Side-chain changes in a nanobody against a Francisella Fe(2+)-trafficking protein

Target, the probable Fe(2+)-trafficking protein of Francisella tularensis subsp. tularensis: MTKVFCKKYHQELDAIPFQPLPGELGKKIHNEISNKAWQAWLAHQTILINEYRLNLIEPKAKEFLKEEMHKFLFEGKEEKPEQFSEI

Starting nanobody (VHH): QGQLVESGGGLVQPGGSLRLSCADAGDMSRYPKMAWYRQAPGKERELVARILGTVLTDYADFVKGRFTISRDNAKSTLYLQMNSLKPEDTAMYYCAREPLSGGGKNYWGQGTRVTVSA

This is the structural model for those sequences.
Amino acid sequence: MTKVFCKKYHQELDAIPFQPLPGELGKKIHNEISNKAWQAWLAHQTILINEYRLNLIEPKAKEFLKEEMHKFLFEGKEEKPEQFSEI
Amino acid sequence: QGQLVESGGGLVQPGGSLRLSCADAGDMSRYPKMAWYRQAPGKERELVARILGTVLTDYADFVKGRFTISRDNAKSTLYLQMNSLKPEDTAMYYCAREPLSGGGKNYWGQGTRVTVSA
């Protein structure tokens, strides 16, 4: 029932059911990011963890994931395959 | 999209230092996985250092604390600080964008030459 204007997809979409993270960042995500965008981030996060074999108890791995989350949700910055080429 | 252009190579004495730079003409912040490689004459290109985002770094065993990889996404530039240089560090040094997926191919710069000799 609850809708938000999603900053990733630039349209009104269903909200995340509950605040997804604690603190001010979690409030911002809950207010500005749709459940659709959040689920897309969780899928992307799984790819990052697997491809880089991240150890999630390491503080630097968590810091890296937080950096990538912000880029994904708010900056529209994810790599695209066509931006690589053979030498 | 953007080319990678390395600079900062040159001739240096053993024990000396160099700072290599790699300018990404595009937006480097789109590419979390960046690396430095090197290739000595007649040898295979080998990893020197890798960075994921701004905080996760990984170094080849031969580096032994002498080199530091870093990046500045605002300046779209990757760095390699090389200290305590040895003659065996003599090589062409290449900047690379590495794909998120392990199956893709790297995008390479043209390289910058480092020569370490008396």

The site combined helical residues of the target, including the aromatic Y52 and F64, with a charged loop around K77 and E79. The nanobody's CDR1 reached from that loop to the aromatic rings, CDR2 lay along target K60 to E67, and CDR3 met target L48, Y52, E79 and the C-terminal tail. Residues are numbered sequentially along each chain, not by an antibody scheme.

All structures and effects on binding were computed, and none was measured. Each variant was compared with the baseline, the best design up to that point.

1. N106D left predicted binding about the same. This CDR3 asparagine only grazed target S85, and the aspartate found no lasting partner. A few contacts shifted elsewhere, but the added negative charge probably sat too far out to matter. The starting design remained the baseline.

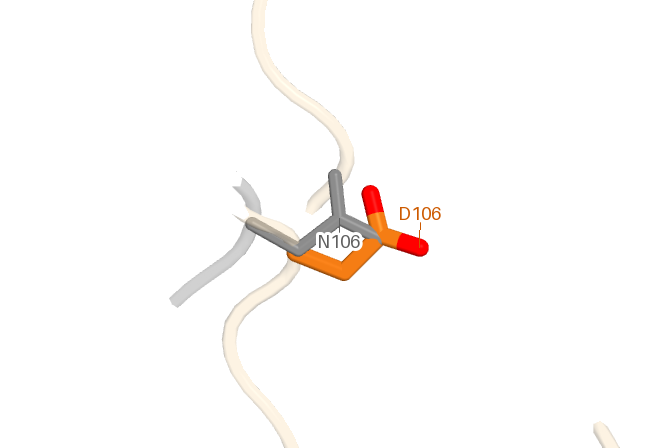
N106D, with no target residue near enough to draw; close-ups show the old side chain in gray, the new one in orange and target residues in blue. The close-ups each come from a single predicted structure, whose polar contacts are dashed; the discussion ignores those that don't recur across predictions.

2. P32K was predicted to diminish binding. The CDR1 proline had rested against target F64 and E68, whereas the lysine variant could not be placed reliably. A lysine might seem a natural partner for E68, but a compact, rigid ring may better suit both the aromatic surface and the shape of the nanobody's loop. Proline stayed.

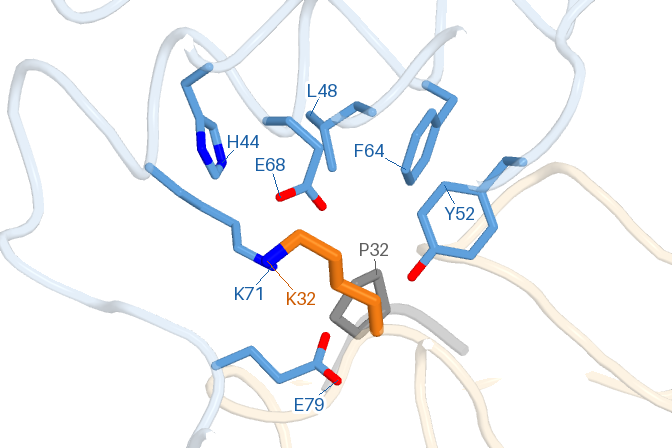
P32K with target H44, L48, Y52, F64, E68, K71 and E79.

3. With K33R, the modelled interaction got stronger. Both side chains lay against target Y52, and arginine's flat guanidinium group may fit an aromatic ring better while keeping the positive charge. Nanobody P32 also gained contact with target E79, and L100 with target E51, although S29 lost its hydrogen bond to target K77. This variant became the baseline.

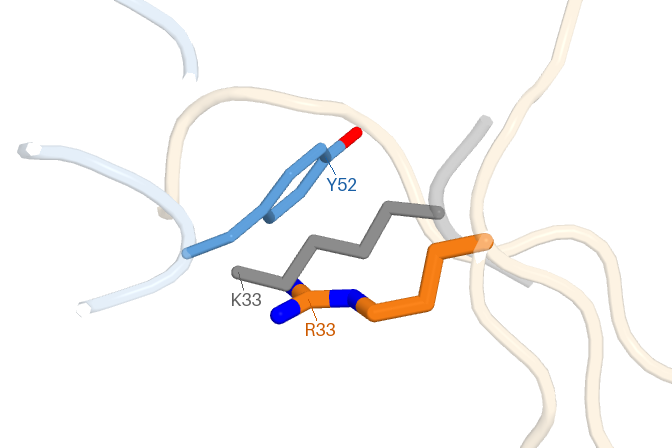
K33R beside target Y52.

4. T54R + V55K made predicted binding far weaker. In CDR2, T54 had hydrogen-bonded to target E67 through backbone and side chain, while V55 nestled against target K60, E63 and F64. The variant had no dependable modelled position. Long cationic side chains may have spoiled a close fit despite the nearby glutamates, but neither change was tested alone. Both were dropped.

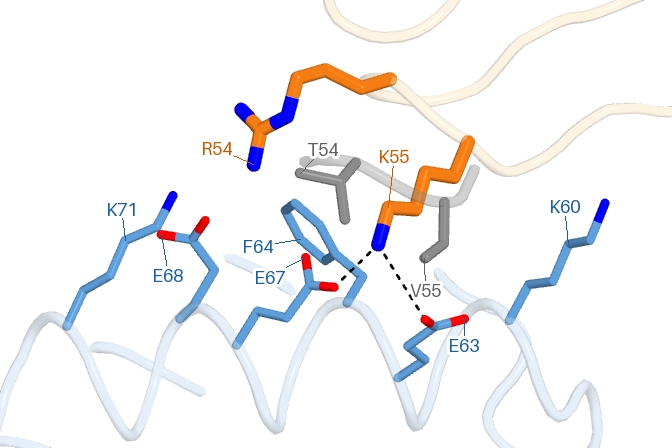
T54R + V55K with target K60, E63, F64, E67, E68 and K71.

5. L56I + L100F was predicted to boost binding. In CDR2, I56 touched target K60 and F64, as leucine had. In CDR3, F100 kept the contacts with target I47, L48, E51, Y52 and E79, including a hydrogen bond from its backbone to E79. With the partners unchanged, a better fit of hydrophobic shapes is plausible, though this pair could not show which change was responsible. Both were carried forward.

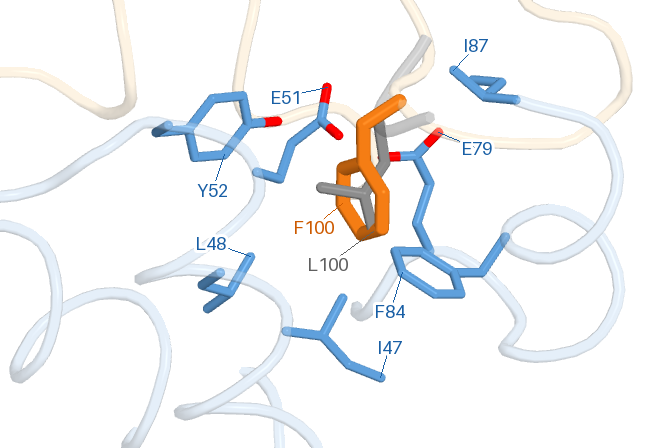
L100F among target I47, L48, E51, Y52, E79, F84 and I87.

6. After Y31K + R33F, the modelled interaction got much weaker. Nanobody Y31 had leaned on target E79 and R33 on target Y52, each pairing a ring with a charged side chain. The replacements offered a salt bridge and an aromatic pair on paper, yet no trustworthy arrangement of the complex emerged. The loss could not be assigned to either change, and the baseline stood.

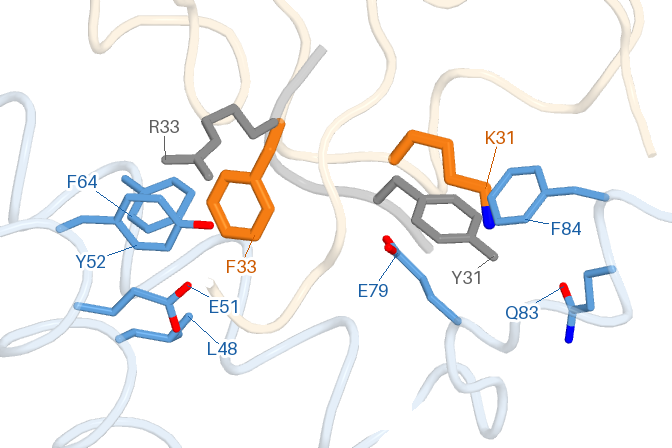
Y31K + R33F with target L48, E51, Y52, F64, E79, Q83 and F84.

7. I56M + F100L made little difference to predicted binding. M56 retained target K60 and F64 and also reached L54 and A61. L100 gave up target E51 and picked up P81. Elsewhere, nanobody S29 regained its hydrogen bond to target K77, while P99 and S101 met target E82 and E51, respectively. Gains and losses may have cancelled, and neither change was kept.

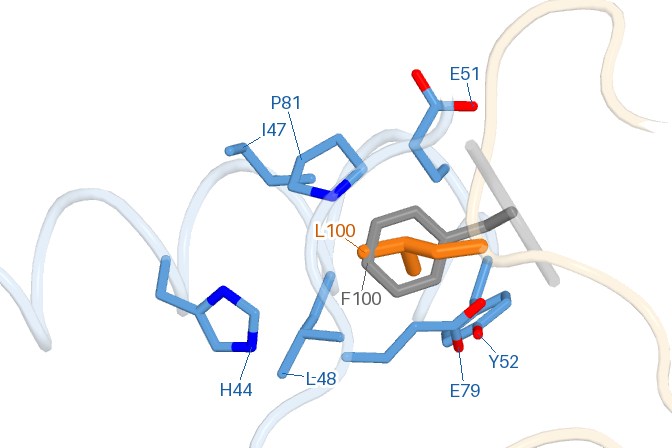
F100L among target H44, I47, L48, E51, Y52, E79 and P81.

8. For S101Q + G102V, predicted binding was slightly weaker. Both original CDR3 residues had only brushed target Q83; now Q101 lay against target F84 and V102 skimmed target E51. The nanobody shifted, gaining hydrogen bonds from Q1 to target K80 and Q83 and from Y31 to target Q83, while F100 lost target L48. The added bulk may have disturbed the seating of F100. The pair was set aside.

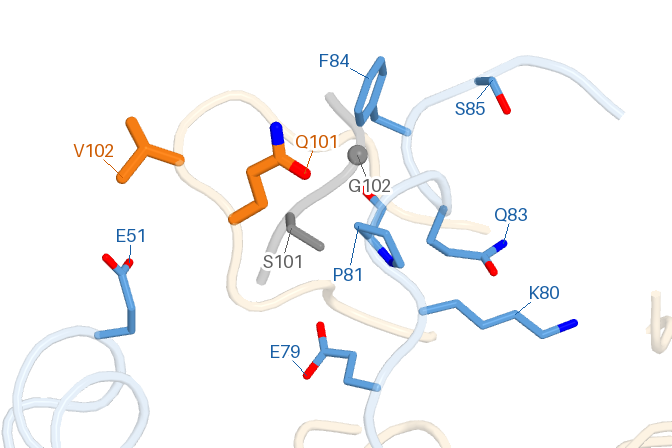
S101Q + G102V with target E51, E79, K80, P81, Q83, F84 and S85.

9. G102R made the modelled interaction slightly stronger. Glycine had been in marginal contact with target Q83, and arginine came only fleetingly against target E51. No salt bridge accounted for the gain, although a general attraction to this acidic surface is possible. The change joined the baseline.

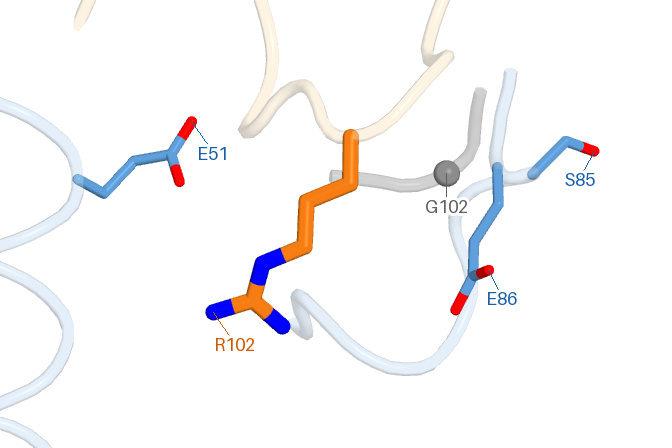
G102R near target E51, S85 and E86, with the old binder laid onto the new pose.

10. S101G was predicted to boost binding slightly. In the baseline, the backbone of S101 hydrogen-bonded to target E51, which the glycine hardly touched. Losing that bond does not explain an improvement, but glycine's flexibility may have let CDR3 settle more comfortably around the neighbouring F100. G101 was carried forward.

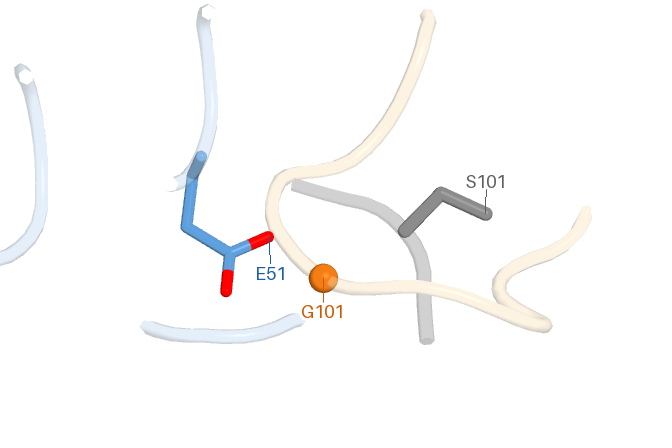
S101G beside target E51.

11. With R102Q, predicted binding was essentially unchanged. Arginine had no persistent partner in this baseline, whereas glutamine lay against target F84 and formed a backbone-to-backbone hydrogen bond with target E82. The backbones of nanobody G104 and K105 also bonded to E82. These additions brought no net benefit, though the result suggested that a positive charge was not essential here. R102 stayed.

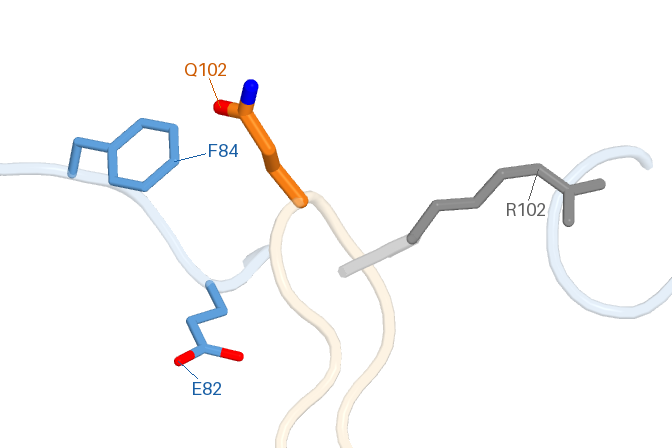
R102Q near target E82 and F84, with the old binder laid onto the new pose.

12. F100L, this time alone, made the modelled interaction weaker. Leucine kept the ring's contacts with target I47, E51, Y52, E79 and P81, along with the backbone hydrogen bonds to target E79 and E82. It even added target L48, and the backbones of nanobody R102 and G103 found new hydrogen bonds. The contacts therefore did not explain the loss; the larger ring probably filled the space better. F100 was retained, and the result hinted that M56 had offset a similar cost in variant 7.

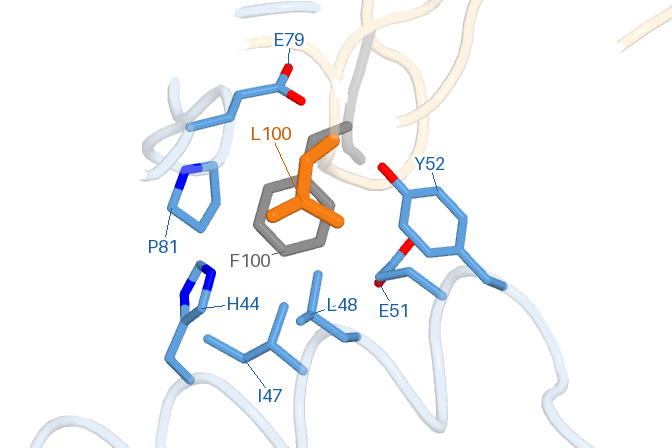
F100L surrounded by target H44, I47, L48, E51, Y52, E79 and P81.

13. S29W was predicted to diminish binding. Tryptophan preserved the backbone hydrogen bond to target K71 and spread over K71 and G76, but lost serine's hydrogen bond to target K77. Nanobody R30 gained a salt bridge with target E79, while the salt bridge from D27 to target K77 and the bond from the F100 backbone to target E79 disappeared. The bulky ring seemed to unsettle the polar network along the target loop, and serine was kept.

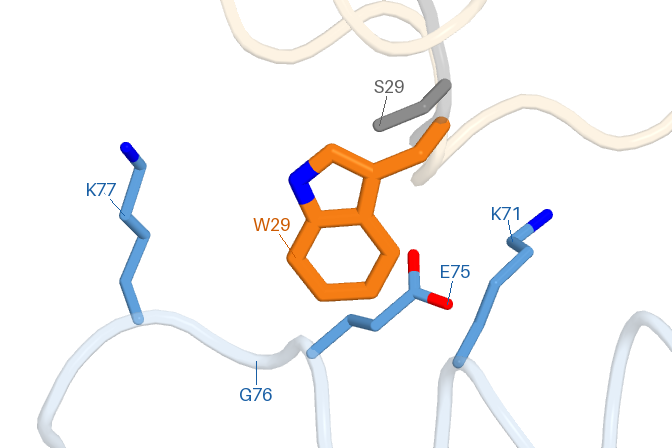
S29W with target K71, E75, G76 and K77.

14. V55H gave weaker predicted binding. Valine had fitted against target K60, E63 and F64, but histidine touched only E63. The adjacent nanobody T54 also lost its backbone hydrogen bond and close packing with target E67. A larger, more polar side chain probably kept CDR2 from lying snugly on the helix, a reading consistent with variant 4. Valine remained.

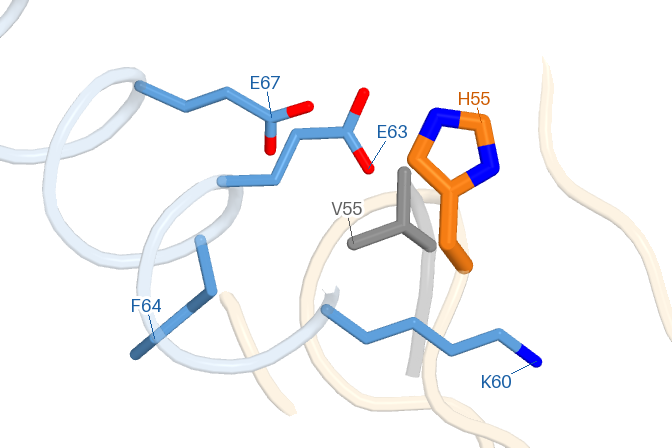
V55H with target K60, E63, F64 and E67.

15. After L52V, the modelled interaction was about as strong as before. The smaller CDR2 side chain still reached target Y52 and F64. Nanobody R30 and R33 gained hydrogen bonds to the backbones of target E78 and E51, respectively, while T54 lost its backbone bond to target E67. Either aliphatic residue appeared able to cover the aromatic patch, and the baseline kept leucine.

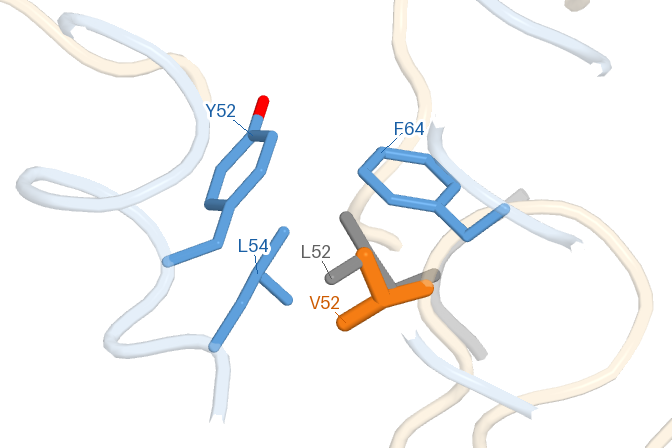
L52V against target Y52, L54 and F64.

16. With R30Q, predicted binding was weaker. The CDR1 arginine had lain along target K77, whereas glutamine merely grazed target E78. Nanobody D27 lost its salt bridge to target K77 and came close to the like-charged E78, and target E79 lost its contact with P32 and its bond to the F100 backbone. Arginine's length and charge may have helped align CDR1 with this partly acidic loop. The change was not adopted.

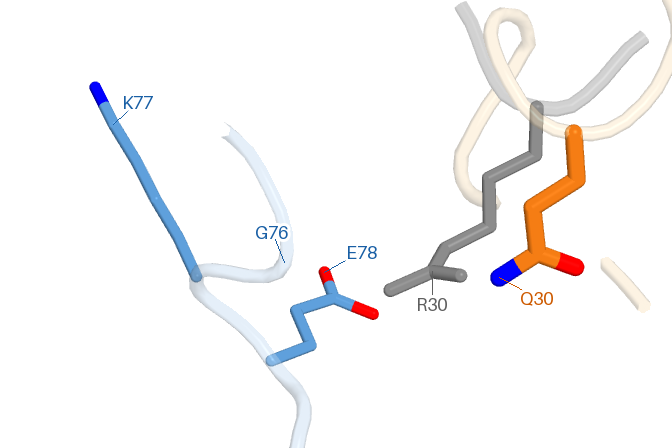
R30Q with target G76, K77 and E78.

The best design overall was variant 10, carrying K33R + L56I + L100F + S101G + G102R. Its predicted binding was far stronger than that of the starting nanobody, and its interface was modelled with moderate confidence.

Final nanobody: QGQLVESGGGLVQPGGSLRLSCADAGDMSRYPRMAWYRQAPGKERELVARILGTVITDYADFVKGRFTISRDNAKSTLYLQMNSLKPEDTAMYYCAREPFGRGGKNYWGQGTRVTVSA

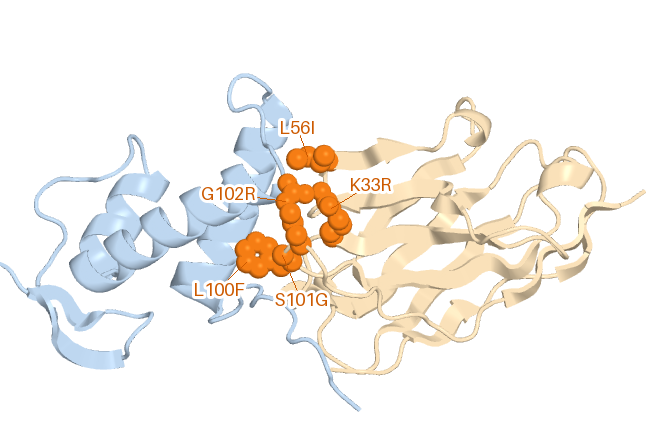
The whole final complex, with the target in pale blue, the nanobody in pale orange and side chains that differ from the start as orange spheres.

The predictions favored a binder that covered the target's Y52 and F64 and secured the edges with polar contacts. On the nanobody, this meant phenylalanine over leucine at 100, beside target I47, Y52 and P81, and arginine over lysine at 33, against target Y52. Target F64 was covered by P32 and aliphatic side chains at 52, 55 and 56. At the edges, nanobody T54 hydrogen-bonded to target E67, while an acidic D27, a small polar S29 and a long basic R30 gathered around target K77. Glycine at nanobody position 101 and arginine at 102 offered small gains, with glutamine about as good at 102.

The predictions disfavored tryptophan at nanobody position 29, glutamine at 30, lysine at 32 and histidine at 55, and above all the pairs T54R + V55K and Y31K + R33F. Although the site was rich in glutamate, variants that put new positive charges into its closely fitted positions fared poorly, and extra contacts alone did not ensure stronger predicted binding. The clearest modelled gains came from keeping a side chain's chemical character while adjusting its shape.